Interviewer: A glutamate stands out on this target, following a tryptophan on a strand near several hydrophobic side chains. The protein is a Hedgehog/Intein (Hint) domain-containing protein from Aliidongia, possibly just one domain of it.

Its sequence is: MVVLATVDGNDLTWIAADRSLIVTRHGRIIRFTSGDIDVVTAPGSTDPVADGAVAAGDCMRLLDFPKAQLFSVPAQSTLAATGQARVTLLHGEITTRSFTETGISHPLAWEFENHFYLDAETKRVWQSNQNVTPQLPPIKIRVLRPYSGDIA

The starting antibody Fv, numbered sequentially along each chain, is: VH: DVQLVESGGGLVQPGGSRKLSCAASGFTFSNNFMHWVRQAPEMGLEWVAYISGKTNKKYYGDTVKGRFTISRDNPKNTLFLQMTSLRSEDTAMYYCARLVTFDLEKLTLFDYWGQGTSVTVSS VL: NIMLTQSPSSLAVSAGERVTMSCKSTQSLLQPYKYKSFLAWYQQKPGQSPKLLIYWASKRASGVPDRFTGSGSGTDFTLTINSVQPEDLAVYYCHQQEYPPTFGGGTKLEIK

Designer: Every structure and every shift in binding here is computed, and none is checked by experiment. The starting design has no reliable pose, so its contacts are unknown.

Interviewer: What would you anticipate from heavy-chain S30->E/Y50->S, in CDR-H1 and CDR-H2?

Designer: A predicted decline. Adding an acid and removing a ring leaves the pose unsettled, so contacts cannot explain it.

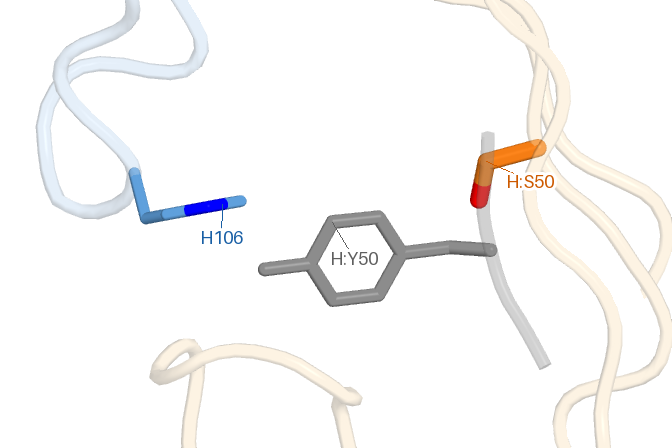
Heavy-chain Y50->S near target H106, with old side chains gray, new ones orange and target residues blue. Dashes in these pictures mark polar contacts in a single prediction; the text counts only contacts that most of the models share.

Interviewer: Does heavy-chain K57->D with light-chain Y35->E, in CDR-H2 and CDR-L1, leave affinity intact?

Designer: No, predicted affinity drops. Again there is no dependable pose to interpret.

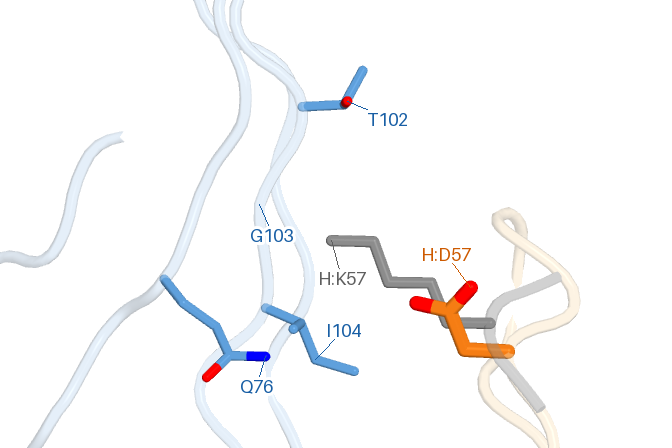
Heavy-chain K57->D with target Q76, T102, G103 and I104.

Interviewer: Is complex formation favored by heavy-chain F33->E/Y50->D, trading two rings for acids?

Designer: It is disfavored in the model, and the pose stays uncertain.

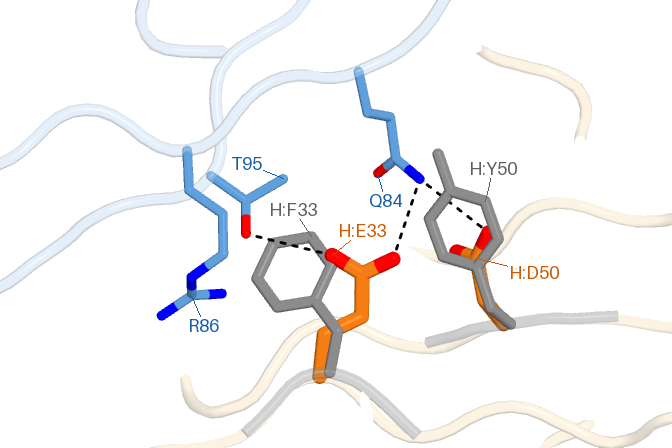
Heavy-chain F33->E/Y50->D by target Q84, R86 and T95, the old binder overlaid on the new pose.

Interviewer: What about heavy-chain L99->V in CDR-H3 with light-chain P32->I in CDR-L1?

Designer: A large predicted improvement, making this the parent. A credible pose appears, with light-chain I32 against target V73 and P74, and heavy-chain V99 grazing A109. Isoleucine plausibly suits that hydrophobic strand and frees the loop from proline's constraint, though either replacement could contribute.

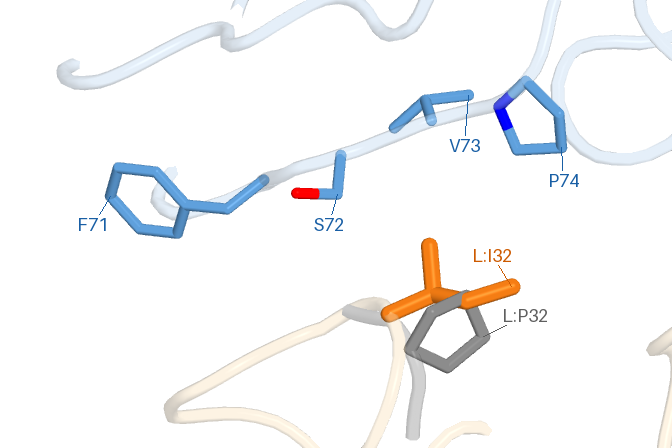
Light-chain P32->I with target F71, S72, V73 and P74.

Interviewer: Heavy-chain F33 rests on target I104, A109, W110 and E111, and light-chain Y99, in CDR-L3, on H106. Does affinity survive F33->L with Y99->T?

Designer: No, it is predicted to fall sharply. The pose dissolves, perhaps because smaller side chains cannot cover what the rings do.

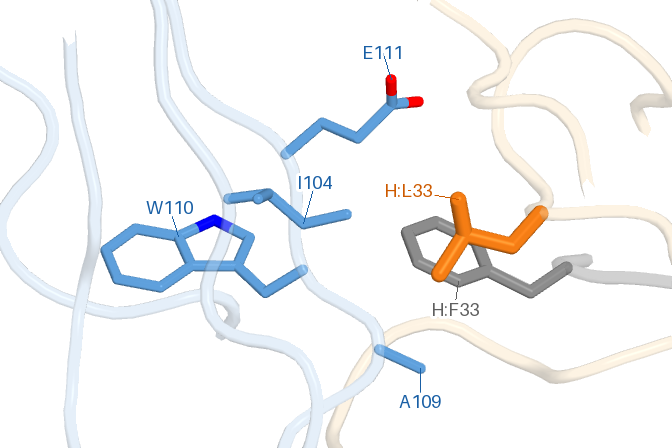
Heavy-chain F33->L with target I104, A109, W110 and E111.

Interviewer: Heavy-chain K57 touches target G103 and I104 and forms a salt bridge with E111, while light-chain Y35 touches F71. Is binding favored by K57->V with Y35->G?

Designer: Disfavored, by prediction. V57 keeps only I104, and G35 has no stable contact. Losing the charge pair or the ring could be responsible.

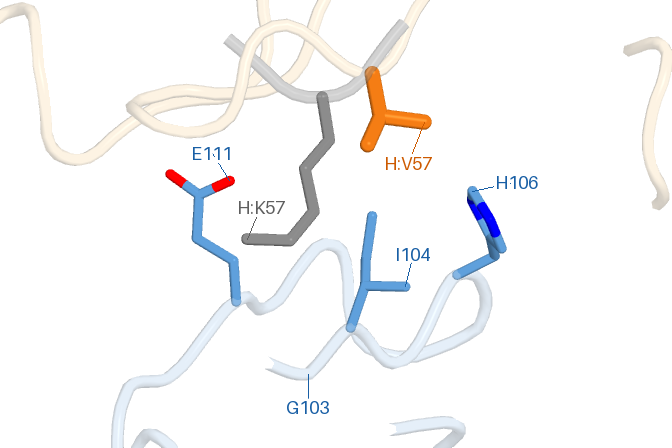
Heavy-chain K57->V with target G103, I104, H106 and E111.

Interviewer: In heavy-chain CDR-H3, F102 meets target P134, and L107 meets L70 and L108. What follows from F102->D/L107->N?

Designer: A computed decline. D102 hardly reaches P134. N107 keeps L108 and hydrogen-bonds to the backbone of P107, but loses L70. Polar groups seem a poor trade on this greasy surface.

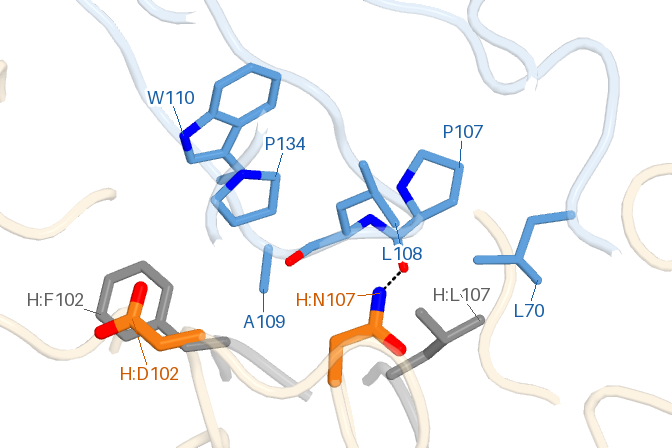
Heavy-chain F102->D/L107->N with target L70, P107, L108 and P134.

Interviewer: Heavy-chain L104 lies against target F65, A68, L70 and Q135. Does affinity hold with heavy-chain F33->R/L104->R and light-chain Y99->N, which also removes the rings on I104 and H106?

Designer: No, modelled affinity drops steeply, and no trustworthy pose remains. Charged and polar groups probably fit these nonpolar contacts badly, but the blame cannot be divided.

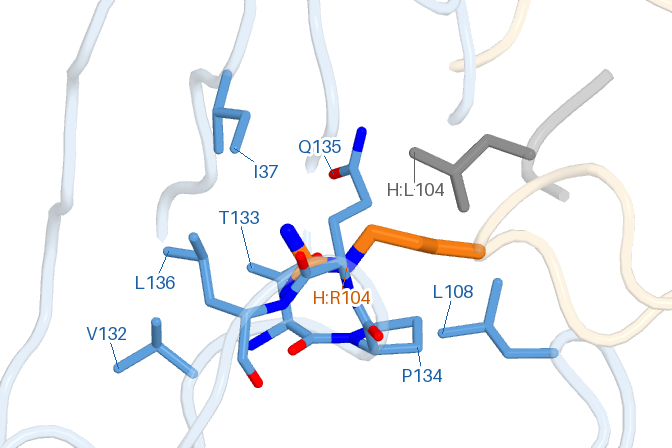
Heavy-chain L104->R by target L108, P134 and Q135, the variant overlaid on the parent's pose.

Interviewer: Is the complex favored when heavy-chain K57->V, removing the E111 salt bridge, accompanies light-chain I32->L, at the contact with V73 and P74?

Designer: The prediction is about level, so the parent stays. V57 touches I104, while L32 meets V73 and P107 and makes a backbone hydrogen bond with F71. Unless L32 compensates, the salt bridge is dispensable, which points toward Y35->G in the earlier decline.

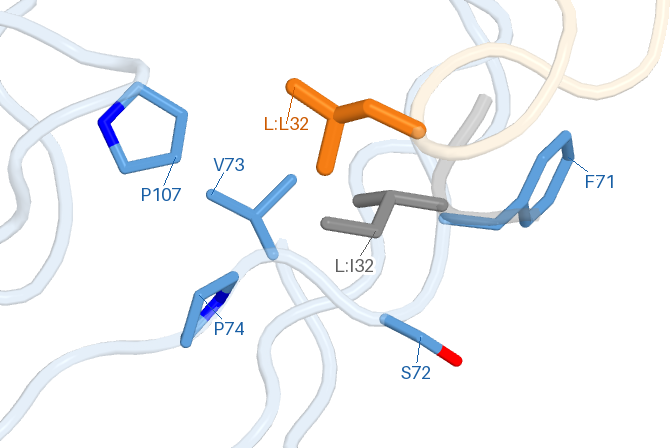
Light-chain I32->L with target F71, V73, P74 and P107.

Interviewer: Heavy-chain T101 hydrogen-bonds to the backbone of target A109, a residue F33 also covers. What do you expect from heavy-chain F33->L/T101->N?

Designer: A large predicted decline, with no convincing pose. F33->L again accompanies a collapse, suggesting the ring matters, though it is never changed alone.

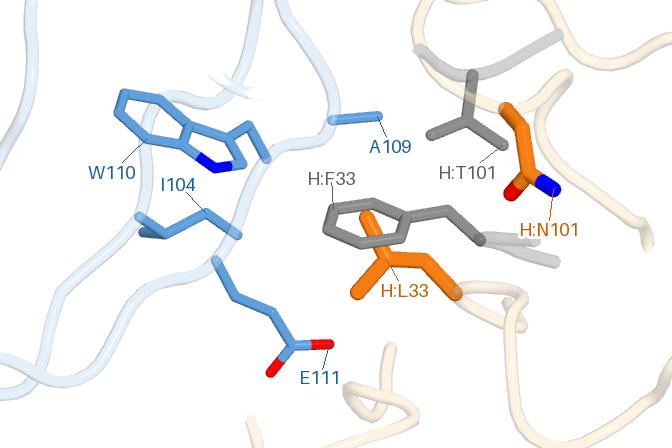
Heavy-chain F33->L/T101->N with target I104, A109, W110 and E111.

Interviewer: Light-chain Y33 sits on target L70 and P107, and heavy-chain L104 shares L70. Is affinity preserved by Y33->L with L104->I?

Designer: No, the computed loss is large. L33 makes no lasting contact, I104 loses target A68, and heavy-chain T108 leaves P107 and A109. Shape apparently matters even among hydrophobic side chains.

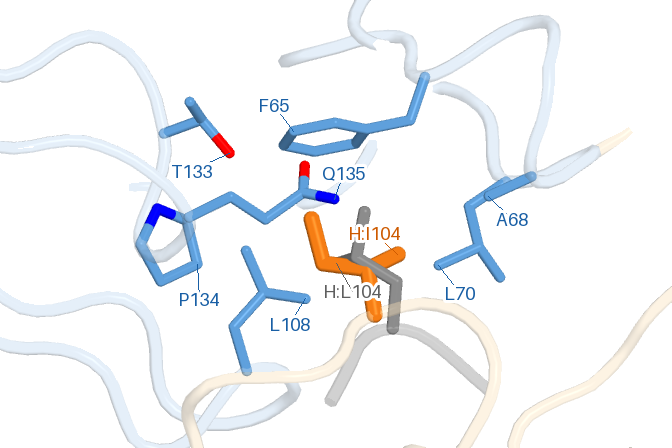
Heavy-chain L104->I with target F65, A68, L70 and Q135.

Interviewer: Heavy-chain G53 hydrogen-bonds through its backbone to target E111, which N56 only brushes. Is association favored by heavy-chain G53->K/N56->L?

Designer: Favored, the model says, and this becomes the parent. Both new residues only skim E111. Elsewhere, heavy-chain F102 gains L108 and Q135, and T108 gains a backbone bond with P107, while L104 loses L70 and Q135. The benefit may be indirect.

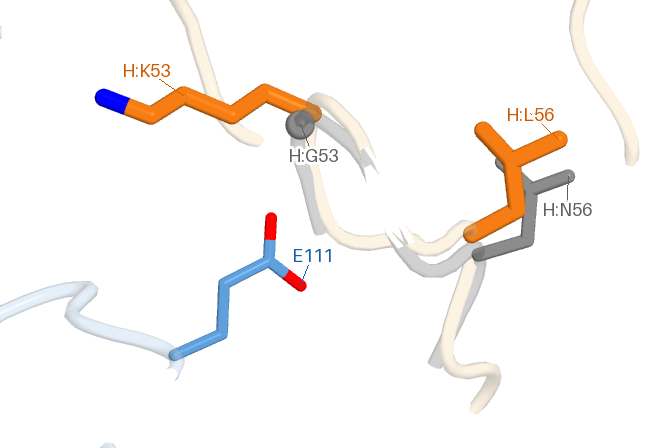
Heavy-chain G53->K/N56->L with target E111.

Interviewer: On the light chain, Y33 now touches target Q69 and shares a backbone bond with it, F38 touches P107, and W56, in CDR-L2, touches L70. What would Y33->T/F38->M/W56->M do?

Designer: Improve predicted binding, giving a new parent. T33 lies on L70, and neither methionine holds a contact. Heavy-chain L104 regains L70, and K57 gains T102 and G103. Less bulk may let the heavy chain settle, so these three rings appear unnecessary.

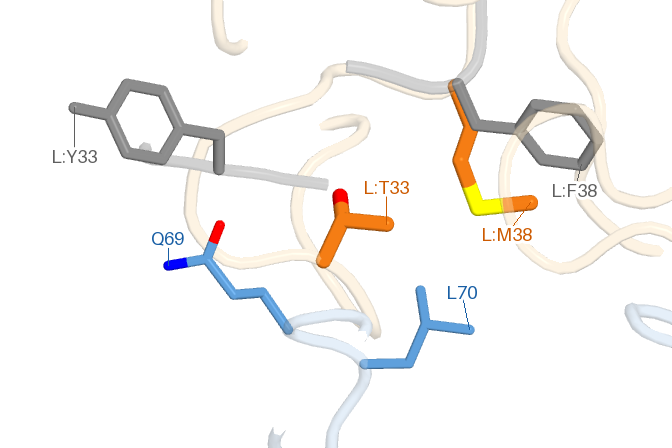
Light-chain Y33->T/F38->M by target Q69 and L70, the old binder overlaid on the new pose.

Interviewer: Heavy-chain K106 and light-chain E98 have no persistent contacts, while light-chain Y99 rests on target H106. Does affinity withstand heavy-chain K106->M with light-chain E98->Y/Y99->S?

Designer: No, it falls heavily in the prediction, and the pose becomes unreliable. Y99 is the only direct contact replaced, making it the natural suspect.

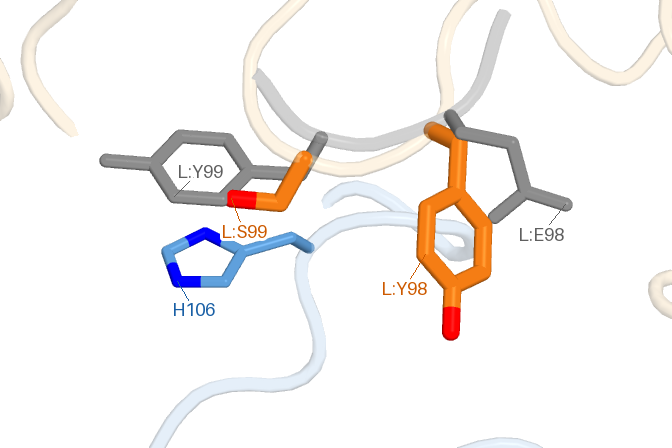
Light-chain E98->Y/Y99->S by target H106, the variant overlaid on the parent's pose.

Interviewer: Is the complex favored by light-chain E98->Y/Y99->S alone, at the same H106 contact?

Designer: Strongly disfavored, computationally, so the loss does not require K106->M. A pose survives, with Y98 on target P74, but S99 scarcely reaches H106. The new ring apparently cannot substitute for the old.

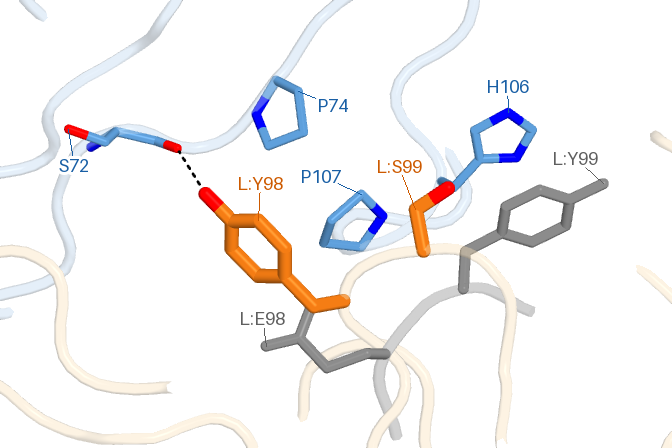
Light-chain E98->Y/Y99->S with target S72, P74, H106 and P107.

Interviewer: Heavy-chain T55 touches target E111 and hydrogen-bonds to it through backbone and side chain. Light-chain I32 meets V73 and P107 and bonds to the backbone of F71. What do you anticipate from T55->G with I32->P?

Designer: A steep predicted decline. Neither new residue holds the target. Glycine lacks the hydroxyl and proline the backbone NH, so two anchors probably go together.

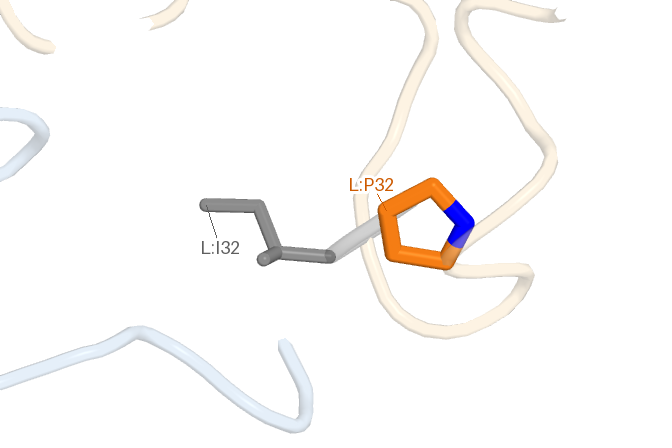
Light-chain I32->P, the old binder overlaid on the new pose, with no target residue near enough to draw.

Interviewer: Light-chain Y35 now leans on target Q69, and Y99 still on H106. Does light-chain Y35->H/Y99->R leave affinity intact?

Designer: No, expected affinity drops greatly. H35 keeps Q69 and adds a hydrogen bond, but R99 finds no steady partner. Every round replacing Y99 fares far worse, which implicates its ring, although other replacements always accompany it.

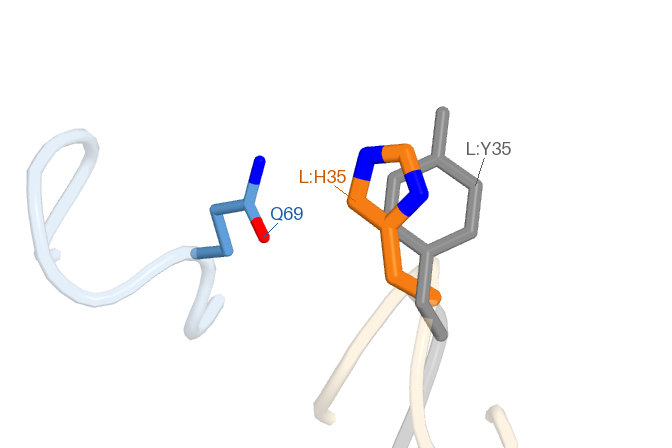
Light-chain Y35->H with target Q69.

Interviewer: Which design comes out best?

Designer: The one carrying heavy-chain G53->K/N56->L/L99->V and light-chain P32->I/Y33->T/F38->M/W56->M. It is predicted to bind far better than the start, with moderate confidence in its interface.

Its sequence is: VH: DVQLVESGGGLVQPGGSRKLSCAASGFTFSNNFMHWVRQAPEMGLEWVAYISKKTLKKYYGDTVKGRFTISRDNPKNTLFLQMTSLRSEDTAMYYCARVVTFDLEKLTLFDYWGQGTSVTVSS VL: NIMLTQSPSSLAVSAGERVTMSCKSTQSLLQITKYKSMLAWYQQKPGQSPKLLIYMASKRASGVPDRFTGSGSGTDFTLTINSVQPEDLAVYYCHQQEYPPTFGGGTKLEIK

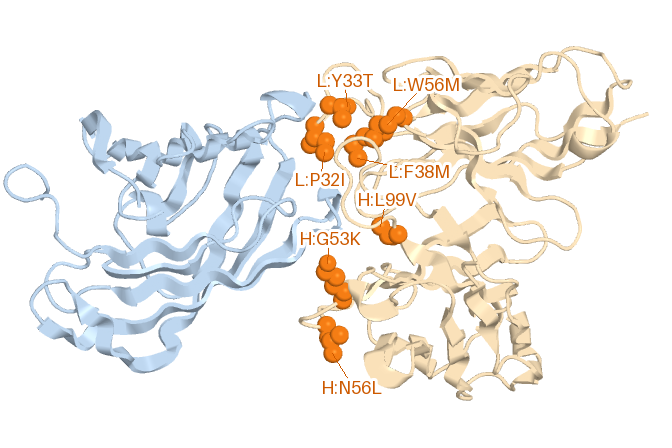
The final complex, target pale blue and binder pale orange, with side chains that differ from the start as orange spheres.

Interviewer: What does this target want from a binder?

Designer: The predictions favor aromatic cover over target I104, H106 and A109, supplied by heavy-chain F33, Y50 and Y59 and light-chain Y99. Target E111 takes hydrogen bonds from heavy-chain residues 52 to 55, including the serine and threonine hydroxyls, and seems not to need a salt bridge.

Hydrophobic heavy-chain F102, L104 and L107 suit the patch formed by F65, L70, L108 and P134. Light-chain 32 wants isoleucine or leucine beside V73, with a backbone free to bond to F71, and heavy-chain T108 adds a backbone bond to P107.

Avoid proline at light-chain 32, charged or polar groups on the hydrophobic patch, and loss of the heavy-chain F33 or light-chain Y99 rings. Since the replacements come in groups, each single-position preference remains an inference.